# An antibody Fv against a transcription elongation factor regulatory protein

The starting design is an antibody Fv that sits across a strand-and-loop surface of its target, a transcription elongation factor regulatory protein from Pseudomonadota. All structures and binding outcomes here come from computation, and none has been measured.

Target sequence: MSVAFTKEESAETASETLLPDRPISSHPNLVTEAGLKALEAQLQQAREGYSAASTIEDVNERRRQAAGPMRDLRYFAERVRTAQLMPDPTSDETVAFGSTVTFSRDDGRVQTYRIVGEDEADPKLGSISYVSPVARVLMGKTIGDVVSVGDHELEIVAIS

Starting design: VH: QVQLQETGGGLVQPGASMKLSCKASGFTYSPEGFYWVRQRPGQGLEWVAWINERRGKADYNDKVKGRATITRDTSSNTAYLQMSSLTSEDTAVYYCARLGTEYLYWGQGTTVTVSS VL: DIVLTQTPLTLPVSPGQRATISCRASQSLQDIDLDELQWYQQKPGQPPKLLVYWADNLASGVPARFSGSGSGTDFTLTIHPVEPEDFATYFCQQTRSSRLTFGGGTKLEIK

Folding the sequences together gives this model.
């Protein structure tokens, strides 16, 4: 976009209007059903935020309020468009996308995570991204298998 | 639900030994490790020892290495801390702890006083 | 061993103000996509009370005026607004390593 800038308006307006894009992952966009619904909801929320900002009369405040929703709109539109909905796993014997895995660590910690897509993953809520180092070593494994990640050894004790 | 109960504290003479116990219950997926942490009067917390018997690992703070032994009885879900050659520097509240998925679960502590 | 350095050592505040306590780790505390950093409150003669885990998760029953933030090596506990019952010592702890370590503590003093 070619913009003729004035001292008061152009520098601040350009900075606030065009936030840097959020990085788009190069990995396949695998999603659960819940993950797809969440992406669609976030896209709709970004649309609503942009629309609300467009009604602001003050040009500088309108641009300031629209910048975040616009960046989110570009990100979530792409993620929804590229989403690949995955079926729930059919086996409790082998780790797959969507599996819930419980493992014992060499430090005595026991952890349970569901393997999900990148946008859905929230380790604090019990899910990890299928591209994370931990998920990669667990994929395709069975109960009793021992894997290594970083300086840890993990033993799979349950899959569901 | 989760409970950790320390026992075995009390008054001990310098140069003697002590044995502390920690019984754990109420974990859904029982953690395999036990920790001992102590707090000397007016001071911060200090890790003492850790054990994961299933994986054959134990480790100790350098201040107690050589005179401390941590063991576990898996049948009773109880951990023990034995320490010998006690000095006044070992006077503290001793806590046991287990690391769950999210954070440490702590016992209520047992006080050891090393004094003649 | 992972060293946790807290600042300030003593923090005088008046009720209603914001208190900010820093914890810096000698190496990253991230493990399996989570920062293994906890915050505790300890009052004289009492055992420690957990406030925050995984850097920013508020423990059950802890008032919303407490919050944690940060990642990697730099972490912050914030209390806003400070209440009279918040007079206590606060310390950070890491569980990234089985060799647990603790910050030296910050004494919050009511002006």
């Amino acid at each position: 976009m070619s913009v003729a800038f004035t001292k008061e308006e152009s520098a601040e307006t350009a900075s606030e209007t065009l936030l840097p894009d959020r990085p788009i992952s190069s990995h396949p966009n695998l999603v659960t059903e819940a993950g797809l619904k969440a992406l669609e909801a976030q896209l709709q929320q970004a649309r609503e935020g942009y629309s609300a900002a467009s009604t602001i009369e003050d040009v500088n405040e309108r641009r300031r309020q629209a910048a975040g929703p616009m960046r989110d709109l570009r990100y979530f539109a792409e993620r929804v468009r590229t989403a690949q909905l995955m079926p729930d796993p059919t086996s409790d014997e082998t780790v797959a996308f969507g599996s819930t895995v419980t493992f014992s660590r060499d430090d005595g910690r026991v952890q349970t995570y569901r393997i999900v897509g990148e946008d859905e993953a929230d380790p604090k809520l019990g899910s990890i991204s299928y591209v994370s180092p931990v998920a990669r070593v667990l994929m395709g494994k069975t109960i009793g298998d021992v894997v290594s990640v970083g300086d840890h050894e993990l033993e799979i004790v349950a899959i569901s | 639900q989760v409970q950790l109960q320390e026992t075995g504290g009390g008054l001990v003479q310098p140069g003697a030994s002590m044995k502390l116990s920690c019984k754990a219950s109420g974990f859904t997926y029982s953690p395999e490790g036990f920790y001992w942490v102590r707090q000397r009067p007016g001071q911060g917390l200090e890790w003492v020892a850790w054990i994961n018997e299933r994986r054959g690992k134990a480790d100790y703070n350098d201040k107690v290495k050589g005179r401390a032994t941590i063991t576990r009885d898996t049948s009773s879900n109880t951990a023990y801390l034995q320490m010998s050659s006690l000095t006044s520097e070992d006077t503290a509240v001793y806590y046991c702890a287990r690391l769950g998925t999210e954070y440490l679960y702590w016992g209520q502590g047992t006080t050891v006083t090393v004094s003649s | 061993d992972i060293v946790l350095t807290q600042t300030p050592l003593t923090l005088p505040v008046s009720p209603g103000q914001r208190a900010t306590i820093s914890c810096r780790a000698s190496q990253s505390l991230q493990d399996i996509d989570l920062d293994e950093l906890q915050w505790y409150q300890q009052k004289p003669g009492q055992p420690p009370k957990l406030l925050v885990y995984w850097a920013d998760n508020l423990a059950s029953g802890v008032p919303a005026r407490f919050s944690g933030s940060g990642s990697g090596t730099d972490f912050t506990l914030t209390i806003h607004p400070v209440e009279p019952e918040d007079f206590a010592t606060y310390f950070c702890q890491q569980t990234r390593s089985s060799r647990l370590t603790f910050g030296g503590g910050t004494k919050l003093e009511i002006k």

Numbering is sequential along each chain. Binder residues are marked heavy or light, and unmarked residues belong to the target.

The heavy chain surrounds the target's D106 to G108 turn. The light chain reaches V134, P123 and K124 and forms salt bridges with R105 and R109. Each variant is built from and compared with the reference, meaning the best design so far.

## Light CDR1, from R109 to P123

Light E36->P replaces a glutamate that forms a salt bridge with R109. Predicted binding strength seems far lower than for the reference, so the glutamate stays. The variant has no reliable pose from which to read contacts. Proline removes both the charge and a backbone NH, and either loss could matter.

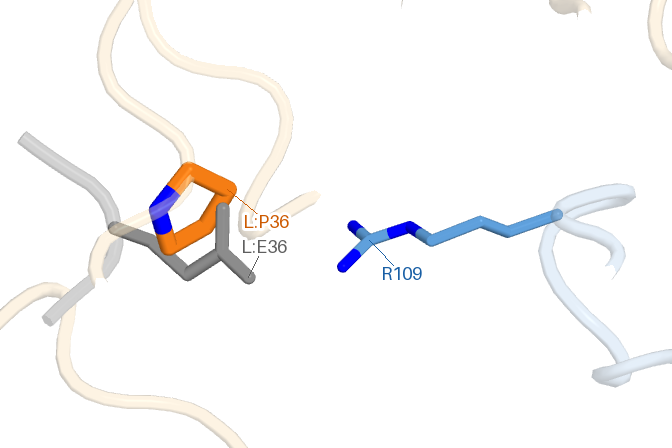
Light E36->P beside R109, with the old side chain gray, the new one orange and the target blue. The close-ups each come from a single predicted structure, whose polar contacts are dashed; the text counts only contacts that most of the models share.

Light D33->E lengthens an aspartate that only grazes P123. In silico, affinity improves, and this variant becomes the reference. The glutamate rests against P123 and I128, suggesting that one extra methylene lets it reach this nonpolar surface. The gain comes despite two lost heavy-chain hydrogen bonds and light D31 now lying near the like charges of D107 and D151.

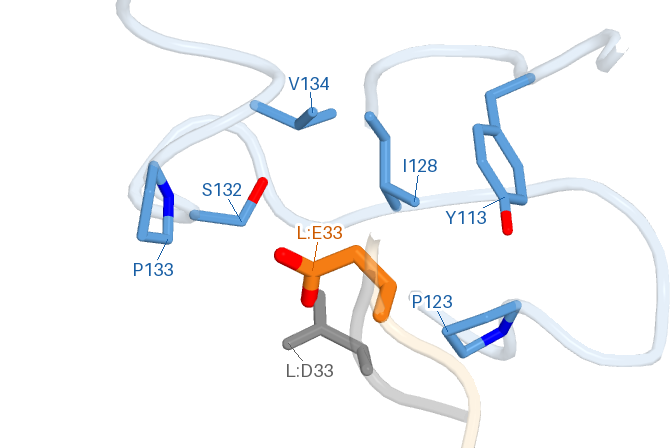
Light D33->E with Y113, P123, I128 and S132.

## Around the D106 to G108 turn

Heavy N52->W puts an indole in place of an amide that hydrogen bonds to the D106 backbone. The modelled complex is likely looser than with the reference, and the replacement is dropped. Tryptophan lies against R105 and D106, while heavy R55 loses its contact with D106. The added surface may be poor compensation for a hydrogen bond on such a polar turn.

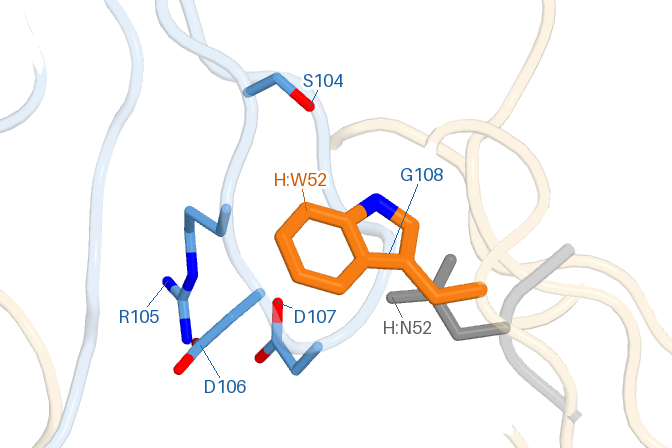
Heavy N52->W beside the target segment from S104 to G108.

Light S98->A removes the hydroxyl from a serine at the fringe of D107. With this replacement, engagement is predicted to be preserved, and the reference stays unchanged. Alanine makes no lasting target contact, so the hydroxyl probably contributes little.

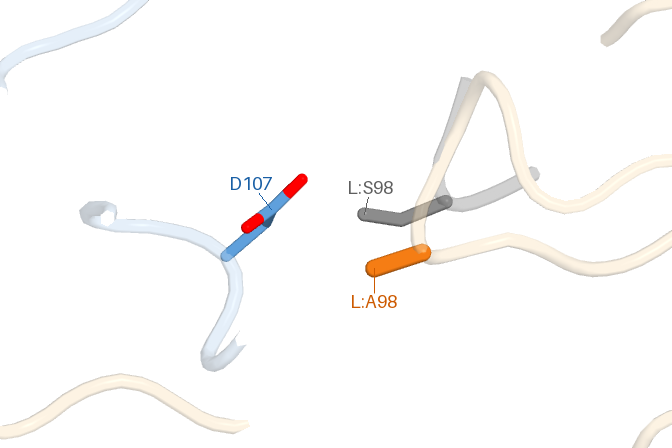
Light S98->A near D107.

## The V134 patch and the charged contacts around it

Heavy T101->S comes paired with light I32->Y. The threonine just brushes R109 and V110. The isoleucine sits against F103, Q111, V134, V149 and H152, and its backbone hydrogen bonds to Y113. Computed binding strength seems level with the reference, and neither replacement is kept.

Serine touches Q111 and bonds to R109 through its own backbone. Tyrosine retains only V134, V149 and H152, and light E33 loses I128. Gains and losses may cancel, or both replacements may be nearly neutral.

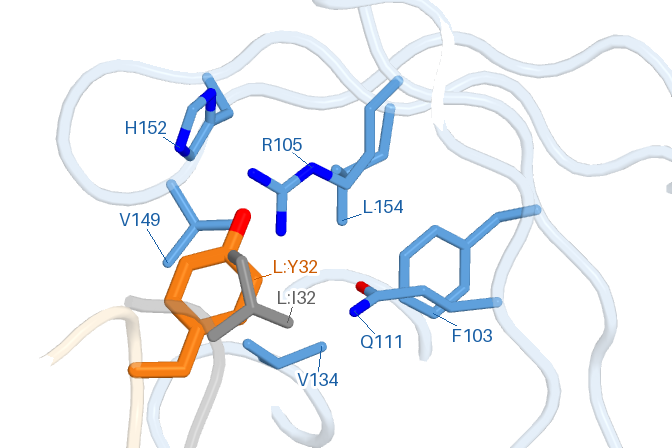
Light I32->Y among F103, Q111, V134, V149 and H152.

Heavy R55->K and light D56->H change two charged residues. The arginine hydrogen bonds to the R105 backbone and leans on D106, while the aspartate forms a salt bridge with K124. In silico, affinity is on par with the reference, which is retained.

Lysine has no persistent partner, and histidine touches K124 without a salt bridge. Light E36 gains a salt bridge to R105, which might compensate, though the original contacts may simply be worth little.

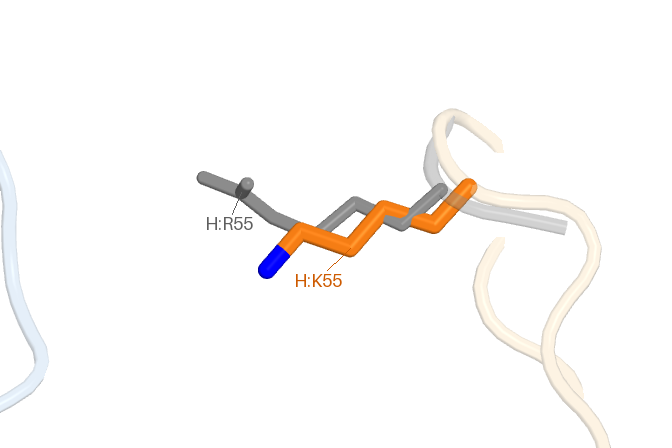
Heavy R55->K with the old binder overlaid on the new pose and no target residue near enough to draw.

Light D31->G and light I32->L alter neighbouring positions. The aspartate pairs with R105 and hydrogen bonds to H152, but also lies near acidic D107 and D151. The isoleucine occupies the largely hydrophobic patch around F103 and V134. The modelled complex is likely much tighter than with the reference, and both replacements enter the new reference.

Leucine nestles against F103, R105, V134, H152 and L154, while glycine only skims H152. The heavy chain also gains hydrogen bonds to the backbone at D107, G108 and V110. Removing the aspartate plausibly relieves repulsion, and leucine, which branches farther from the backbone, may fit the patch better. Neither replacement can be credited alone.

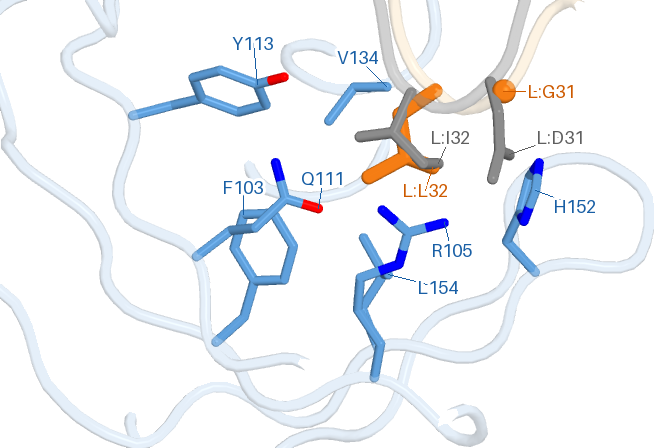
Light D31->G and light I32->L with F103, R105, V134, H152 and L154.

Light E36->Q neutralizes the salt-bridge partner of R109 while roughly keeping its shape. Engagement is predicted to be impaired, so the reference keeps its glutamate. Glutamine hydrogen bonds to R105 instead, and heavy E32 loses its hold on G108. Together with the proline result, this suggests that the negative charge itself matters here.

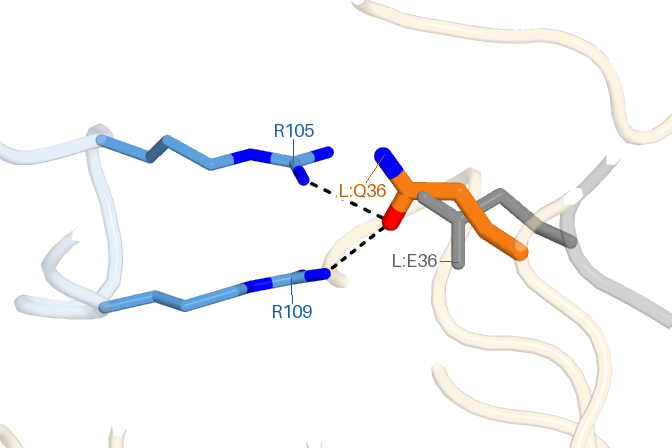
Light E36->Q with R105 and R109.

Heavy R54->K changes the residue paired with E155, and light L32->N puts an amide where leucine meets the hydrophobic patch. Predicted binding strength seems far lower than for the reference, and both are discarded.

Lysine keeps the E155 salt bridge. Asparagine hydrogen bonds to Q111 and still touches V134, but gives up F103, R105, H152 and L154. A polar group on this greasy surface is the likelier cause, although the paired change cannot establish that.

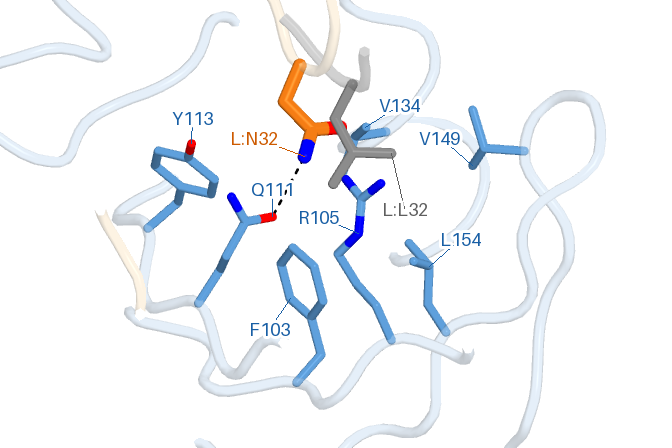
Light L32->N among F103, R105, Q111, V134 and L154.

## Heavy-chain loops along D107 to R109

Heavy P31->G replaces a rigid proline in marginal contact with G108. In silico, affinity matches that of the reference, which stays as it is. Glycine finds no regular partner, and adjacent heavy E32 loses its backbone hydrogen bond with G108. Neither the ring nor that bond appears essential.

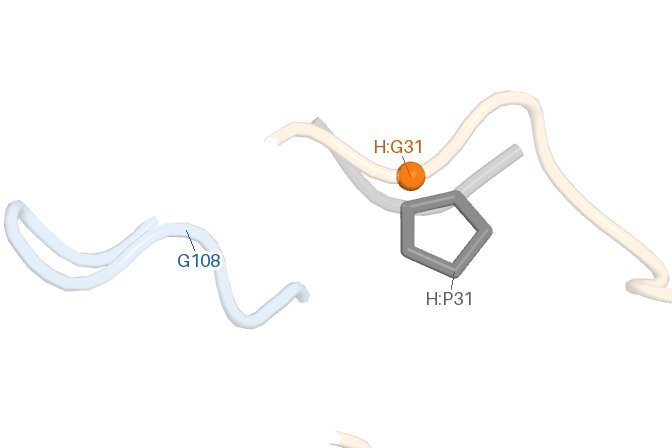
Heavy P31->G near G108.

Heavy W50->N shrinks an aromatic residue that rests on D107. The modelled complex is likely no tighter or looser, so the reference stands. Asparagine makes no sustained target contact, while heavy E32 picks up V110. An indole against an aspartate probably offers little hydrophobic benefit to lose.

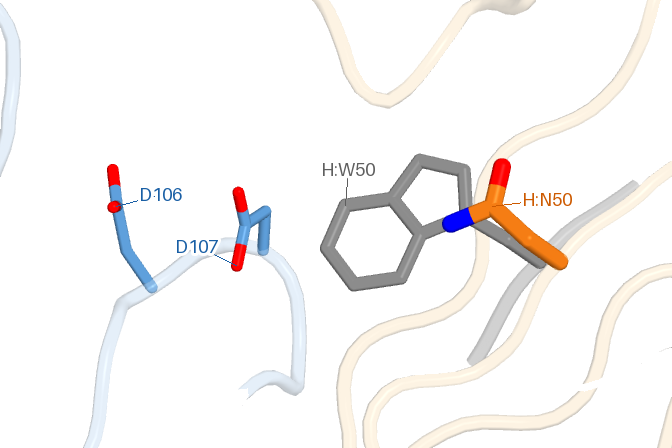
Heavy W50->N with D106 and D107.

Heavy G100->D and heavy E102->P both fall in CDR3, where the glycine lightly touches R109 and the glutamate has no stable target contact. Engagement is expected to be impaired, and the pair is dropped.

Neither new residue holds on to the target, so the added acid gains no salt bridge with R109. Elsewhere, heavy Y29 loses V110 and heavy R55 loses its bond to the S104 backbone. The local contacts do not explain the result, but removing a glycine and adding a proline could distort the loop.

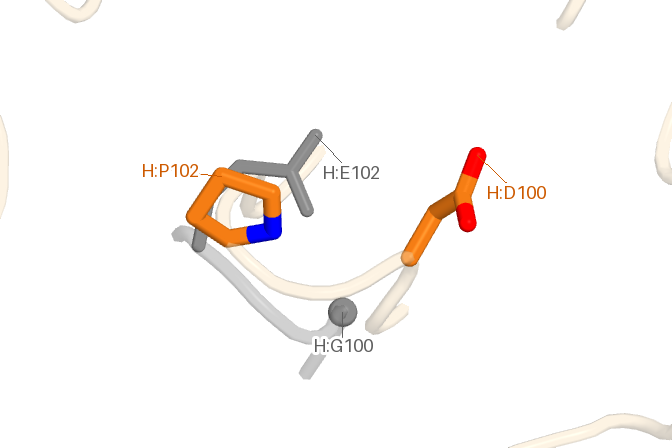
Heavy G100->D and heavy E102->P with the old binder overlaid on the new pose and no target residue near enough to draw.

## Light CDR1 and heavy CDR3, near H152, K124 and Q111

Light G31->P replaces the glycine skimming H152, and light L32->I swaps the leucine that contacts F103, R105, V134, H152 and L154 for its isomer. Computed binding strength seems far lower than for the reference, and neither is carried forward.

Proline presses against H152, but isoleucine keeps only V134 and L154. Heavy-chain hydrogen bonds to D107, G108 and V110 also disappear. A stiff proline beside a beta-branched residue may seat the loop differently and shift the wider interface, though their separate effects are unknown.

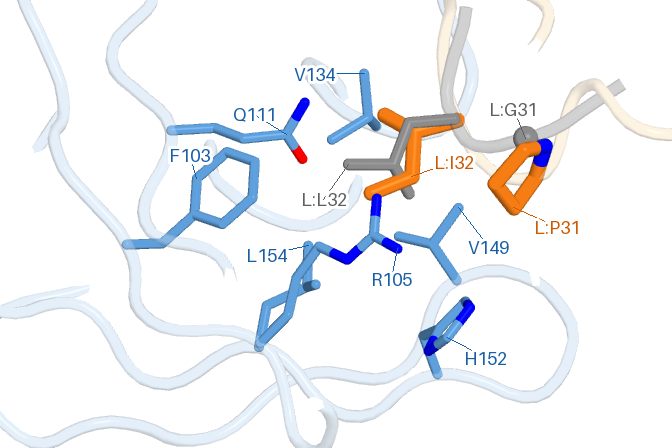
Light G31->P and light L32->I with F103, R105, V134, H152 and L154.

Heavy T101->S is combined with light L34->E. In this reference the threonine hydrogen bonds with R109 and the V110 backbone and touches Q111, while the leucine lies across P123 and K124. In silico, affinity declines, and the reference is retained.

Serine's backbone bonds to Q111. Glutamate gains a salt bridge with K124 but leaves P123, while light L32 loses L154 and light E33 loses a hydrogen bond to S132. The serine also occurs in an earlier neutral pair, which points tentatively to light L34->E: a salt bridge may not repay the lost nonpolar contact.

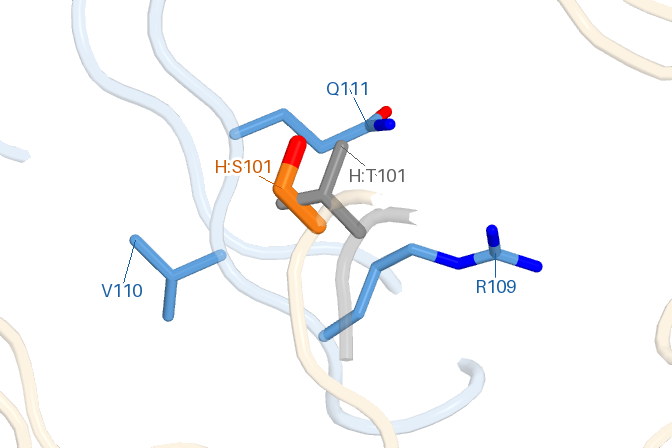
Heavy T101->S with R109, V110 and Q111.

## The whole interface

The best design overall carries light D31->G, light I32->L and light D33->E, and is predicted to bind far better than the starting design.

Its sequence: VH: QVQLQETGGGLVQPGASMKLSCKASGFTYSPEGFYWVRQRPGQGLEWVAWINERRGKADYNDKVKGRATITRDTSSNTAYLQMSSLTSEDTAVYYCARLGTEYLYWGQGTTVTVSS VL: DIVLTQTPLTLPVSPGQRATISCRASQSLQGLELDELQWYQQKPGQPPKLLVYWADNLASGVPARFSGSGSGTDFTLTIHPVEPEDFATYFCQQTRSSRLTFGGGTKLEIK

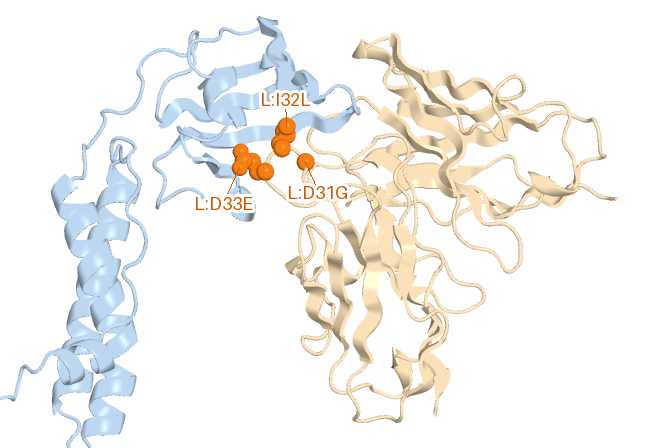
The whole final complex, with the target pale blue, the binder pale orange and the side chains that differ from the start as orange spheres.

The predictions favor a binder anchored by light CDR1. That means leucine at light 32 on the F103, V134 and L154 patch, together with glycine at light 31. Glutamate is preferred at light 33, where it reaches P123 and I128, and at light 36, where it pairs with R109. Less certainly, light 34 is best left hydrophobic.

On the heavy chain, they favor a compact hydrogen-bonding residue at heavy 52 and the original CDR3. Heavy 31, heavy 50 and light 98 tolerate the smaller residues tried, and heavy 55 and light 56 tolerate their paired replacement.

They disfavor losing the charge at light 36 and placing a bulky aromatic at heavy 52. Judging from paired variants only, they also argue against a small polar residue at light 32 and against proline at light 31 beside isoleucine.